Biochemist: The target is an SMI1/KNR4 family (SUKH-1) protein from Duganella sp. CF458, paired with an 85-residue minibinder.

The target sequence is MADFGDLEQALGYLLPESFKQHYIRYNGGAPSDTQVPGDDAWEPTEVAMFYSIKHPLPGQDSTSEMLNHFQAMRAKRVIPDFFLPFAWDPGGNFFGLDLRDEGVAYYATDVFDPALSQAENYKKAQRHVARSFEHFLEILEPNPDASW

The binder starts as SLEERVLEYLKDDELFEELKKYVLERFNKGDPDLENFASDKELEFHLNFVHKRVKSLKDDIEKALKFLRKLGHYPRVFLRFIKSQ

Here is the predicted structure of the unmutated complex.
């Protein structure tokens, strides 16, 4: 069983049970359904890869592990301390868990301004995607452009 | 256009190796447009993902341009590469 204790200790937050159950069953990698649907305000987006727990993904280094990635982004002041990236889109923007309310947000790092605080950057560039990790998995759709 | 030139470099295997080398060098020098990548290995995986996607779209330029425009910081770094040629 994947050990979530190190991650929870580093975060200072408990992880939702649905999140843990997903990673027990499927420890990161490319999902089969990748499209996050859009709405009137936002174009659809894509999940390229889920970060893994404790074991790097095939062909990647240790930064593919969720804790190591989180720590790297914190050290660079890219993310606030309540945002846990669990997946990335093709451009390196993040899908993450807001640990304060367990919702899922998309954080578009393309507008990152190093002169602003982490919270200011997140506030201007985040958008709500799903009410929980379980809901996020439920809304994923096939992406016709991702098929081989 | 500049975007179409970027797509040429993303589609062709030899041109892509030139683009990839440039982007990885910018990352190692601390380019602020690449701060969202945790390591050069992660960035290379992203670049390879983008290369494979553009190749899989074949000659559907509308889909390829739409994909490129969703990449966030990539247009800035890719545009700098094109202008440096």
């Amino acid at each position: 069983m994947a050990d979530f204790g190190d991650l929870e200790q580093a975060l200072g937050y408990l992880l939702p049970e649905s999140f843990k159950q997903h990673y027990i069953r499927y420890n990161g990698g490319a999902p089969s359904d990748t499209q996050v649907p859009g709405d009137d305000a936002w174009e659809p987006t894509e999940v390229a890869m889920f970060y893994s727990i404790k074991h790097p993904l095939p062909g990647q280094d240790s930064t593919s592990e969720m804790l190591n990635h989180f720590q790297a982004m914190r050290a660079k002041r890219v993310i606030p301390d309540f945002f846990l990236p669990f997946a990335w889109d093709p451009g390196g923007n993040f899908f993450g868990l807001d640990l304060r309310d367990e919702g899922v947000a998309y954080y578009a790092t393309d507008v990152f301004d190093p002169a602003l605080s982490q919270a200011e950057n997140y506030k201007k560039a985040q958008r709500h995607v799903a009410r929980s990790f379980e809901h996020f998995l439920e809304i994923l759709e096939p992406n016709p452009d991702a098929s081989w | 256009s500049l975007e179409e030139r970027v797509l040429e470099y993303l589609k062709d295997d030899e041109l892509f190796e030139e683009l990839k080398k440039y982007v990885l060098e910018r990352f190692n020098k601390g380019d602020p447009d690449l701060e969202n990548f945790a390591s050069d290995k992660e960035l290379e995986f992203h670049l390879n993902f983008v290369h494979k996607r553009v190749k899989s779209l074949k000659d559907d330029i509308e889909k390829a341009l739409k994909f490129l425009r969703k990449l966030g910081h990539y247009p800035r770094v890719f545009l700098r590469f094109i202008k440096s040629q």

What does the site look like?

Structural biologist: Target Ala48, Met49, Trp88 and Pro90 form a nonpolar patch under the binder's third helix. Around it lie acidic target residues, including Glu46, Asp61, Asp110 and Asp145, while a binder loop reaches target Lys76. All structures and outcomes here come from computation, with nothing measured experimentally.

Biochemist: Suppose the binder acquires serine in place of Ala38. Which way does binding move?

Structural biologist: Downward, the prediction says. This loop residue still rests against target Thr63 and adds a hydrogen bond to it, while binder Glu35 loses its salt bridge to target Lys76. The contacts give no clear cause.

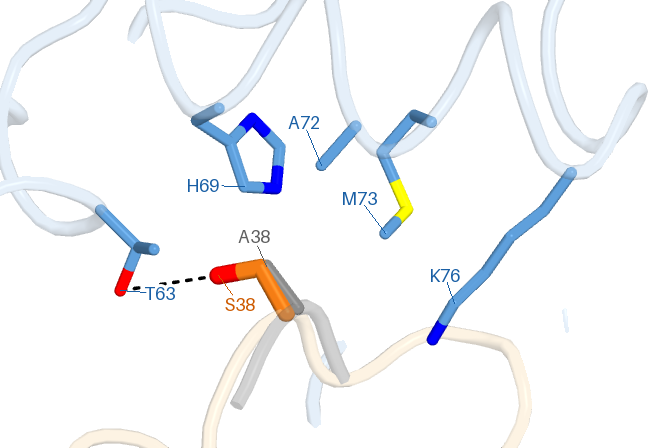
Serine in place of Ala38 near target Thr63 and His69, with the old side chain gray, the new one orange and target residues blue. These views use one predicted model apiece and draw its polar contacts as dashes; the text goes by what most predictions agree on, which may be fewer bonds.

Biochemist: How do lysine in place of Ser39 and isoleucine in place of Lys41 affect affinity?

Structural biologist: Predicted affinity falls sharply, and the binder cannot be placed reliably. Loop residue Ser39 normally hydrogen-bonds to target Asp61 and Thr63, and Lys41 lies against that aspartate. Either substitution could be responsible.

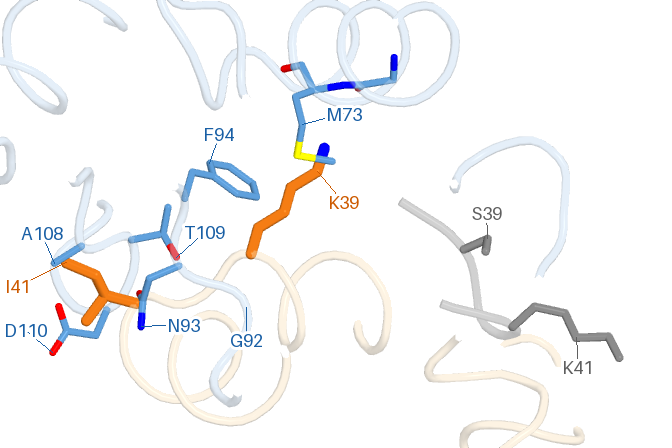
Lysine in place of Ser39 and isoleucine in place of Lys41, laid onto the earlier pose, with target Met73, Gly92 and Thr109.

Biochemist: Is the design with asparagine in place of His73 a poorer binder than the running best?

Structural biologist: No, it is predicted to be equivalent. This fifth-helix position stays against target Asp110 but loses its hydrogen bond to that backbone. Binder Glu35's salt bridge goes too, so neither seems essential.

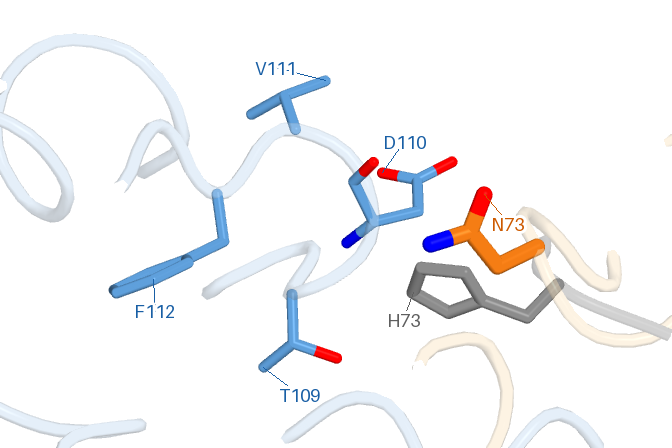
Asparagine in place of His73, beside target Thr109 and Asp110.

Biochemist: Where does binding go with glutamine in place of Glu35, arginine in place of His46 and asparagine in place of Leu71?

Structural biologist: Probably nowhere; the prediction stays flat. Gln35 leaves target Lys76 for Phe112, Arg46 takes over binder Glu42's hydrogen bond to target Tyr51, and Asn71 trades packing on target Pro90 for a bond to the Gly91 backbone. Gains and losses may cancel.

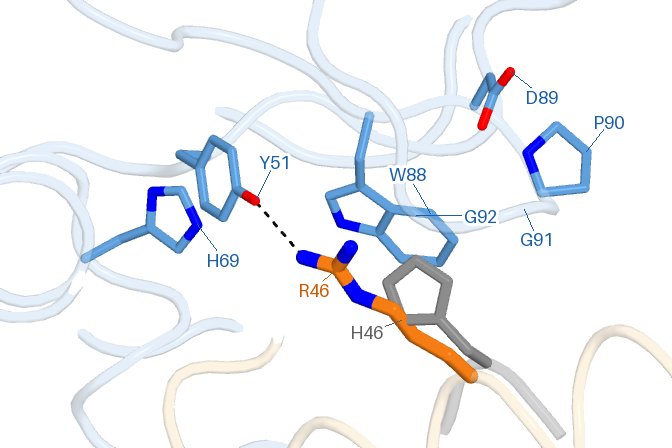
Arginine in place of His46, near target Tyr51 and Trp88.

Biochemist: What is the effect of alanine in place of Glu35, glutamate in place of Arg53 and methionine in place of Lys63?

Structural biologist: Computed affinity decreases. Their respective salt bridges to target Lys76, Glu46 and Asp145 vanish, although binder Lys66 picks up Asp145. Removing positive charge beside acidic residues plausibly hurts, but no substitution is isolated.

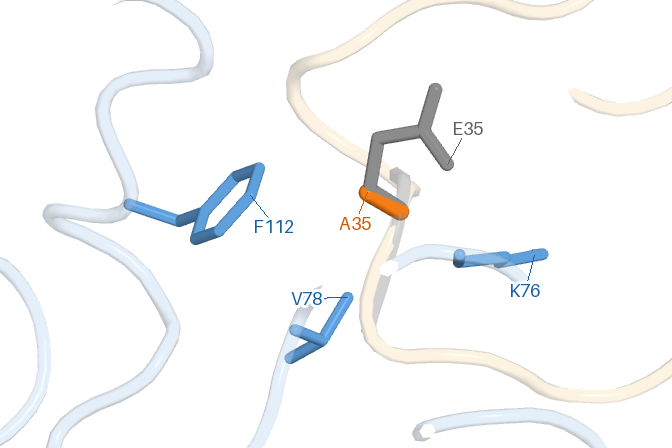
Alanine in place of Glu35, near target Lys76 and Phe112.

Biochemist: Does lysine in place of Arg53 alone make a poorer binder?

Structural biologist: Yes, a poorer one in the model. This third-helix lysine keeps the salt bridge to target Glu46 and also reaches Asp145, while binder Glu35 and Asn36 each lose a polar contact. Charge alone apparently cannot replace arginine.

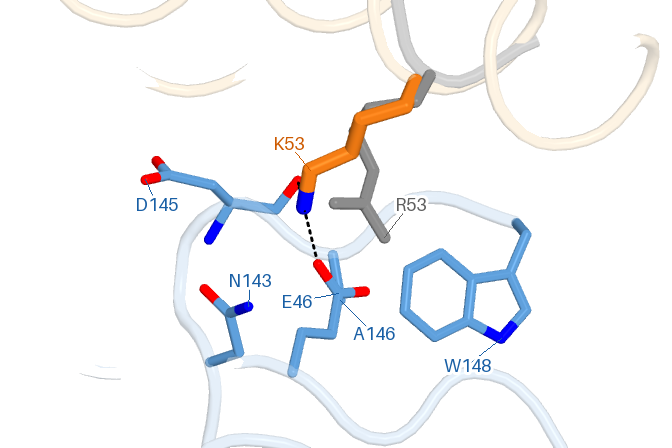
Lysine in place of Arg53, near target Glu46 and Asp145.

Biochemist: If the running best acquires lysine in place of His46, which way does binding move?

Structural biologist: Upward, most likely. Like histidine, this third-helix lysine lies on target Trp88, but it also hydrogen-bonds to target Tyr51, replacing binder Glu42 there. A long nonpolar stem with a polar tip seems to suit both neighbors. This becomes the running best.

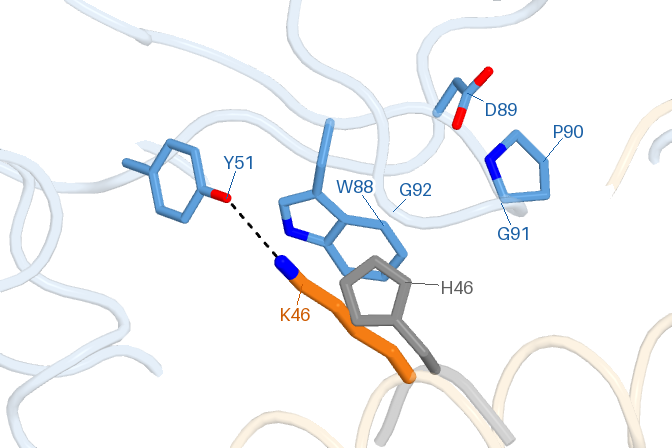
Lysine in place of His46, beside target Tyr51 and Trp88.

Biochemist: Evaluate asparagine in place of Ser39 with leucine in place of Lys46.

Structural biologist: Predicted affinity decreases. Asn39 loses serine's hydrogen bond to target Asp61. Leu46 packs against target Trp88 and Pro90 but cannot bond to Tyr51, which returns to binder Glu42. Either loss may matter.

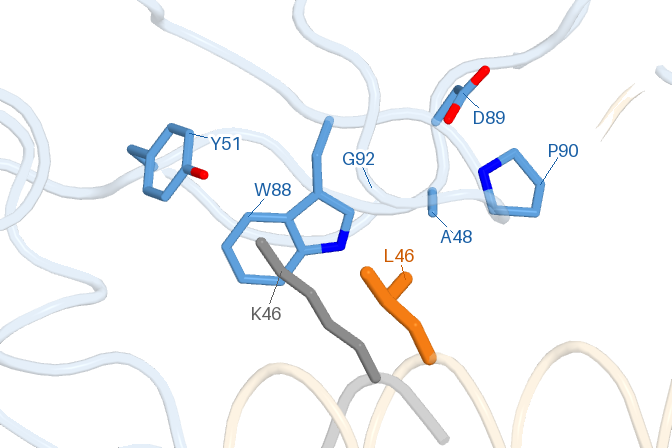
Leucine in place of Lys46, near target Tyr51, Trp88 and Pro90.

Biochemist: Is the design with glutamine in place of Phe45 and leucine in place of Tyr74 a poorer binder?

Structural biologist: Yes, far poorer by prediction. Phe45, in the third helix, covers target Met49, Gln60 and Trp88; glutamine keeps only Gln60. Leu74 meets target Gly91 as tyrosine does, so I suspect the lost aromatic packing at 45, without proof.

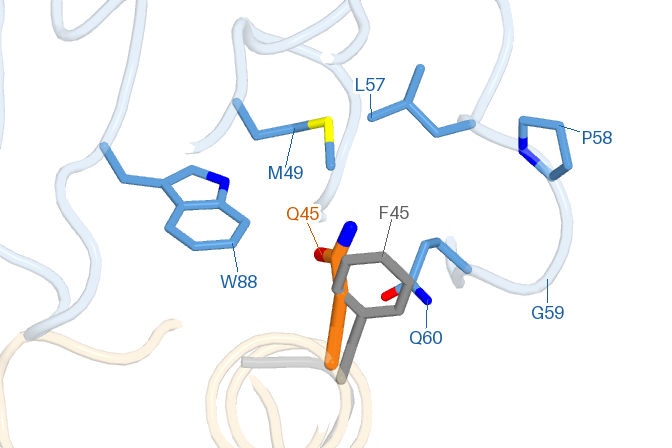
Glutamine in place of Phe45, near target Met49, Gln60 and Trp88.

Biochemist: Where would isoleucine in place of Glu42, alanine in place of Lys46 and isoleucine in place of Leu71 take binding?

Structural biologist: Steeply downward, most likely, with no dependable docked arrangement. In the running best, Glu42 only grazes the target, Lys46 engages target Tyr51 and Trp88, and Leu71 covers target Pro90 and Gly91. Their individual costs are unknown.

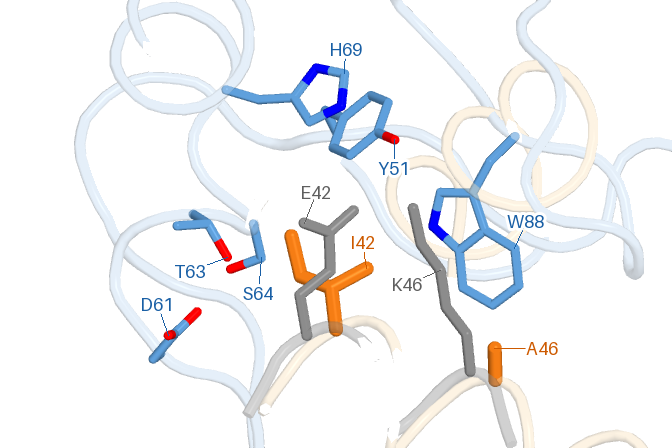
Isoleucine in place of Glu42 and alanine in place of Lys46, laid onto the earlier pose near target Tyr51 and Trp88.

Biochemist: What does phenylalanine in place of Tyr74 do to affinity?

Structural biologist: Nothing discernible in the prediction. Either ring sits on target Gly91 from the fifth helix, suggesting the hydroxyl is dispensable. The running best keeps tyrosine.

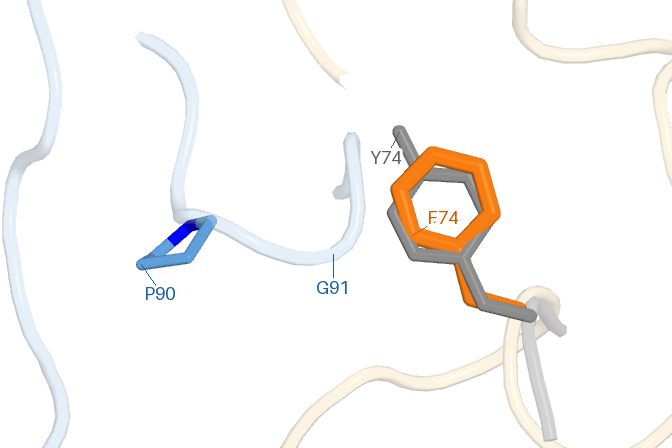
Phenylalanine in place of Tyr74, beside target Pro90 and Gly91.

Biochemist: Do tyrosine in place of Phe67 and tyrosine in place of His73 make a poorer binder?

Structural biologist: Yes, as modelled. Position 67, in the fourth helix, stays on target Pro90. Tyr73 keeps histidine's bond to the target's Thr109 backbone and swaps the one to Asp110 for Phe112. Such similar contacts leave the decline unexplained.

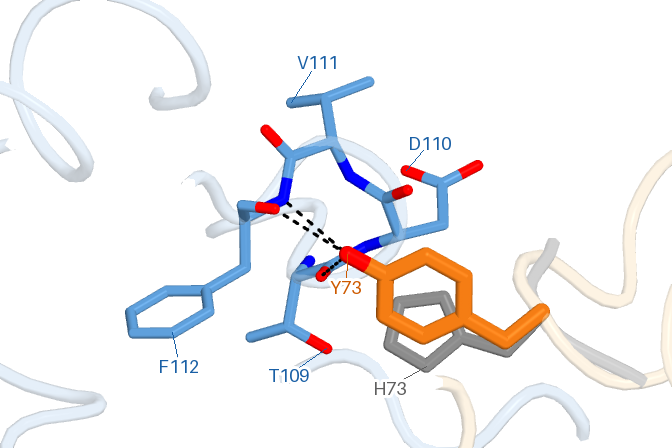
Tyrosine in place of His73, near target Thr109, Asp110 and Phe112.

Biochemist: Imagine tryptophan in place of Phe45, methionine in place of Phe49 and methionine in place of Ser56. Which way does binding move?

Structural biologist: Far downward, the model suggests. Trp45 additionally reaches target Leu57 and Ser64, and Met56 finds target Ser147. But binder Met49 gives up target Ala48 and Pro90, and binder Lys70, Leu71 and His73 lose contacts. The reshaped third helix may seat the binder differently.

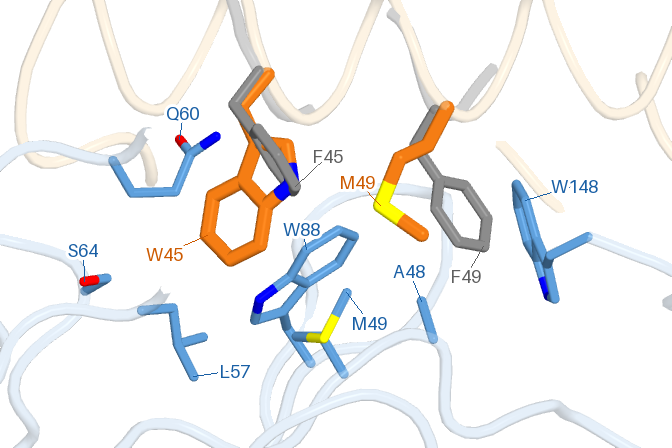
Tryptophan in place of Phe45 and methionine in place of Phe49, near target Ala48, Met49 and Trp88.

Biochemist: Assess phenylalanine in place of Glu35, valine in place of Phe45 and tryptophan in place of Lys46.

Structural biologist: Computed affinity drops greatly. Phe35 adds packing on target Val78, but Val45 merely brushes target Trp88, and Trp46 trades the bond to target Tyr51 for one to the Pro90 backbone. Valine looks too small, though the substitutions cannot be separated.

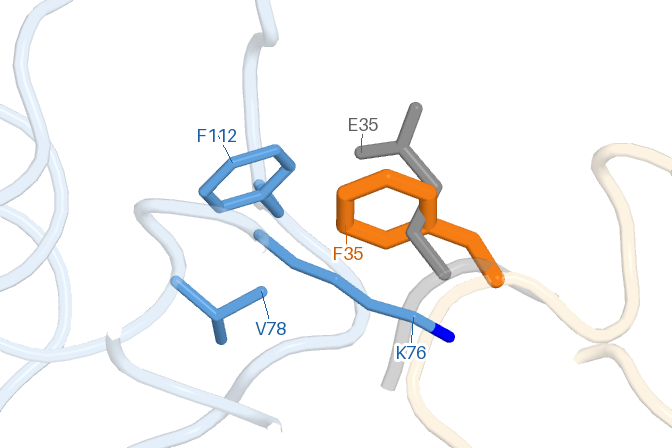
Phenylalanine in place of Glu35, near target Lys76, Val78 and Phe112.

Biochemist: Is binding poorer with serine in place of Leu34, alanine in place of Lys46 and phenylalanine in place of Arg53?

Structural biologist: Yes, predicted to be much poorer. Ser34 loses a marginal touch on target Lys76, and Ala46 cannot bond to target Tyr51. Phe53 packs against target Asp145 and Trp148 but forfeits the Glu46 salt bridge. Losing both positive side chains is a plausible cause.

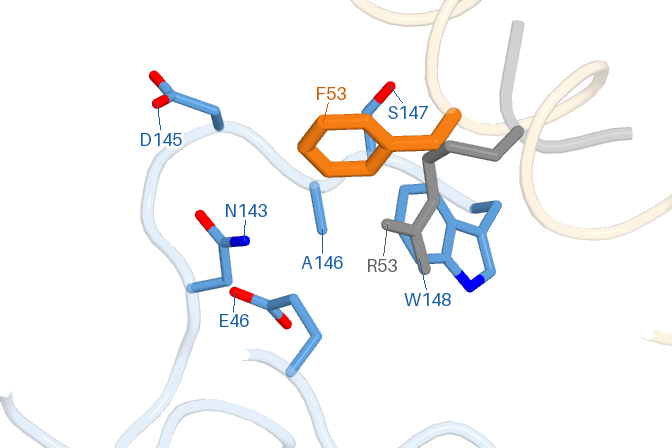
Phenylalanine in place of Arg53, near target Glu46, Asp145 and Trp148.

Biochemist: Given lysine in place of Glu35, aspartate in place of Glu42 and glutamate in place of Gly72, where does binding go?

Structural biologist: Probably nowhere, by the prediction. Lys35 adds a bond to the target's Lys76 backbone and shifts from Phe112 to Val78, while Asp42 remains peripheral. Loop residue Glu72 bonds to target Asn93 but sits near the like-charged Asp110, perhaps offsetting any gain.

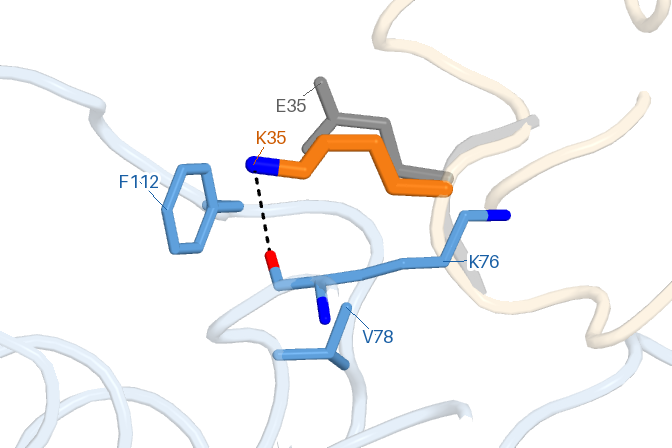
Lysine in place of Glu35, near target Lys76 and Val78.

Biochemist: How does affinity respond to arginine in place of Glu35 with asparagine in place of His73?

Structural biologist: Predicted affinity increases, and both carry forward. Arg35 keeps its backbone bond to target Lys76 and spans Val78 as well as Phe112. Asn73's compact amide joins a hydrogen-bond network with target Gly91, Asn93, Thr109 and Asp110. Asparagine alone is neutral in the starting design, so its company may matter, but arginine is not isolated.

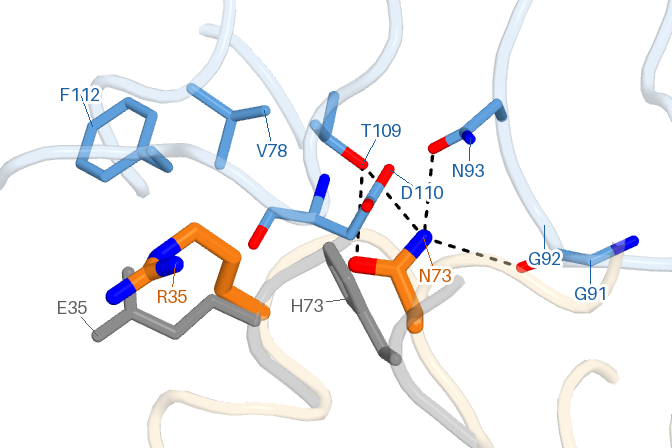
Asparagine in place of His73 and arginine in place of Glu35, near target Val78, Gly91, Asn93 and Asp110.

Biochemist: Is the design with aspartate in place of Glu42, tryptophan in place of Phe49 and phenylalanine in place of Tyr74 a poorer binder?

Structural biologist: No, it is predicted to be better, and becomes the running best. Trp49 covers target Ala48, Trp88 and Pro90 as phenylalanine does, with a broader ring. Asp42 hardly reaches the target, and Phe74 stays on target Gly91. Both also appear in neutral designs, which points toward tryptophan without establishing it.

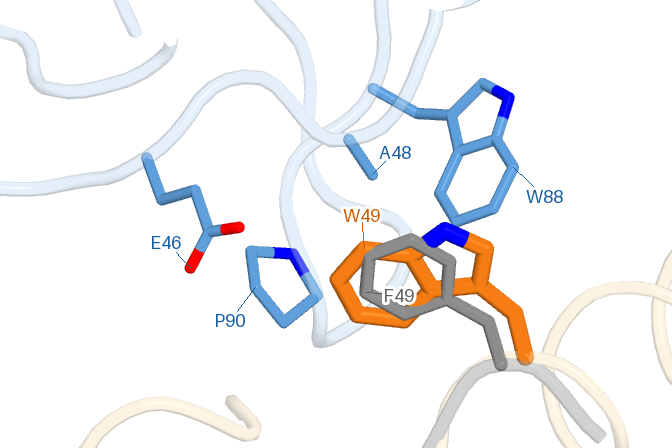
Tryptophan in place of Phe49, near target Ala48, Trp88 and Pro90.

Biochemist: If the running best acquires phenylalanine in place of Leu71, which way does binding move?

Structural biologist: Downward, most likely. Leucine packs on target Pro90 from its loop; the ring also reaches Asp89 and Gly91, while binder Arg35 leaves target Thr109. The extra bulk may fit awkwardly, but the contacts do not show why.

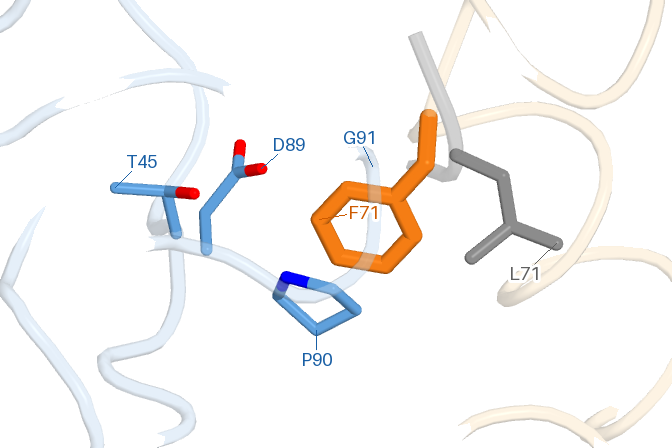
Phenylalanine in place of Leu71, near target Asp89, Pro90 and Gly91.

Biochemist: Which design is best overall?

Structural biologist: The one carrying Arg35, Asp42, Lys46, Trp49, Asn73 and Phe74. It is predicted to bind far better than the start, with a confidently modelled interface.

Its sequence is SLEERVLEYLKDDELFEELKKYVLERFNKGDPDLRNFASDKDLEFKLNWVHKRVKSLKDDIEKALKFLRKLGNFPRVFLRFIKSQ

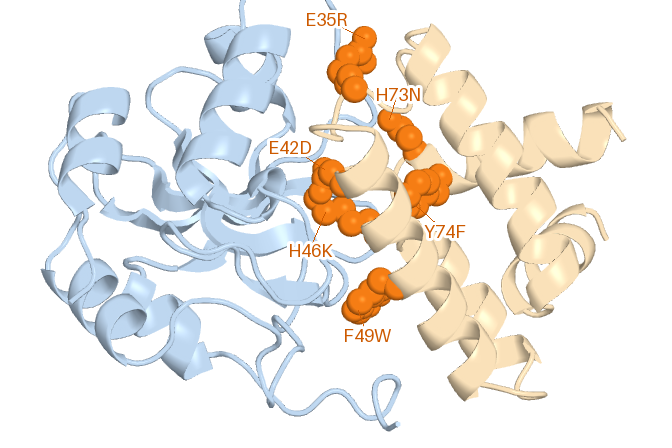
The whole final complex, with the target pale blue, the binder pale orange and side chains that differ from the start as orange spheres.

Biochemist: So what does this target want from a binder?

Structural biologist: The predictions favor aromatic rings on its nonpolar patch: binder Phe45 over target Met49 and Trp88, and binder Trp49 and Phe67, joined by Leu71, around target Pro90. Either phenylalanine or tyrosine serves at binder position 74.

Around that core they favor long, positive side chains: binder Lys46 across target Trp88 to Tyr51, Arg53 at target Glu46, and Lys63 and Lys66 at target Asp145. Binder Arg35 lies over target Val78 and Phe112, while its loop bonds through the backbone to target Lys76. Asn73 accompanies an improvement, though its network does not persist in the final model.

They disfavor serine at 38, lysine at 53 and phenylalanine at 71. With less certainty, since these substitutions come in groups, they argue against replacing Phe45 or Ser39, putting a nonpolar residue at 46, or removing the charge at 53. Additional contacts alone are no assurance of better predicted binding.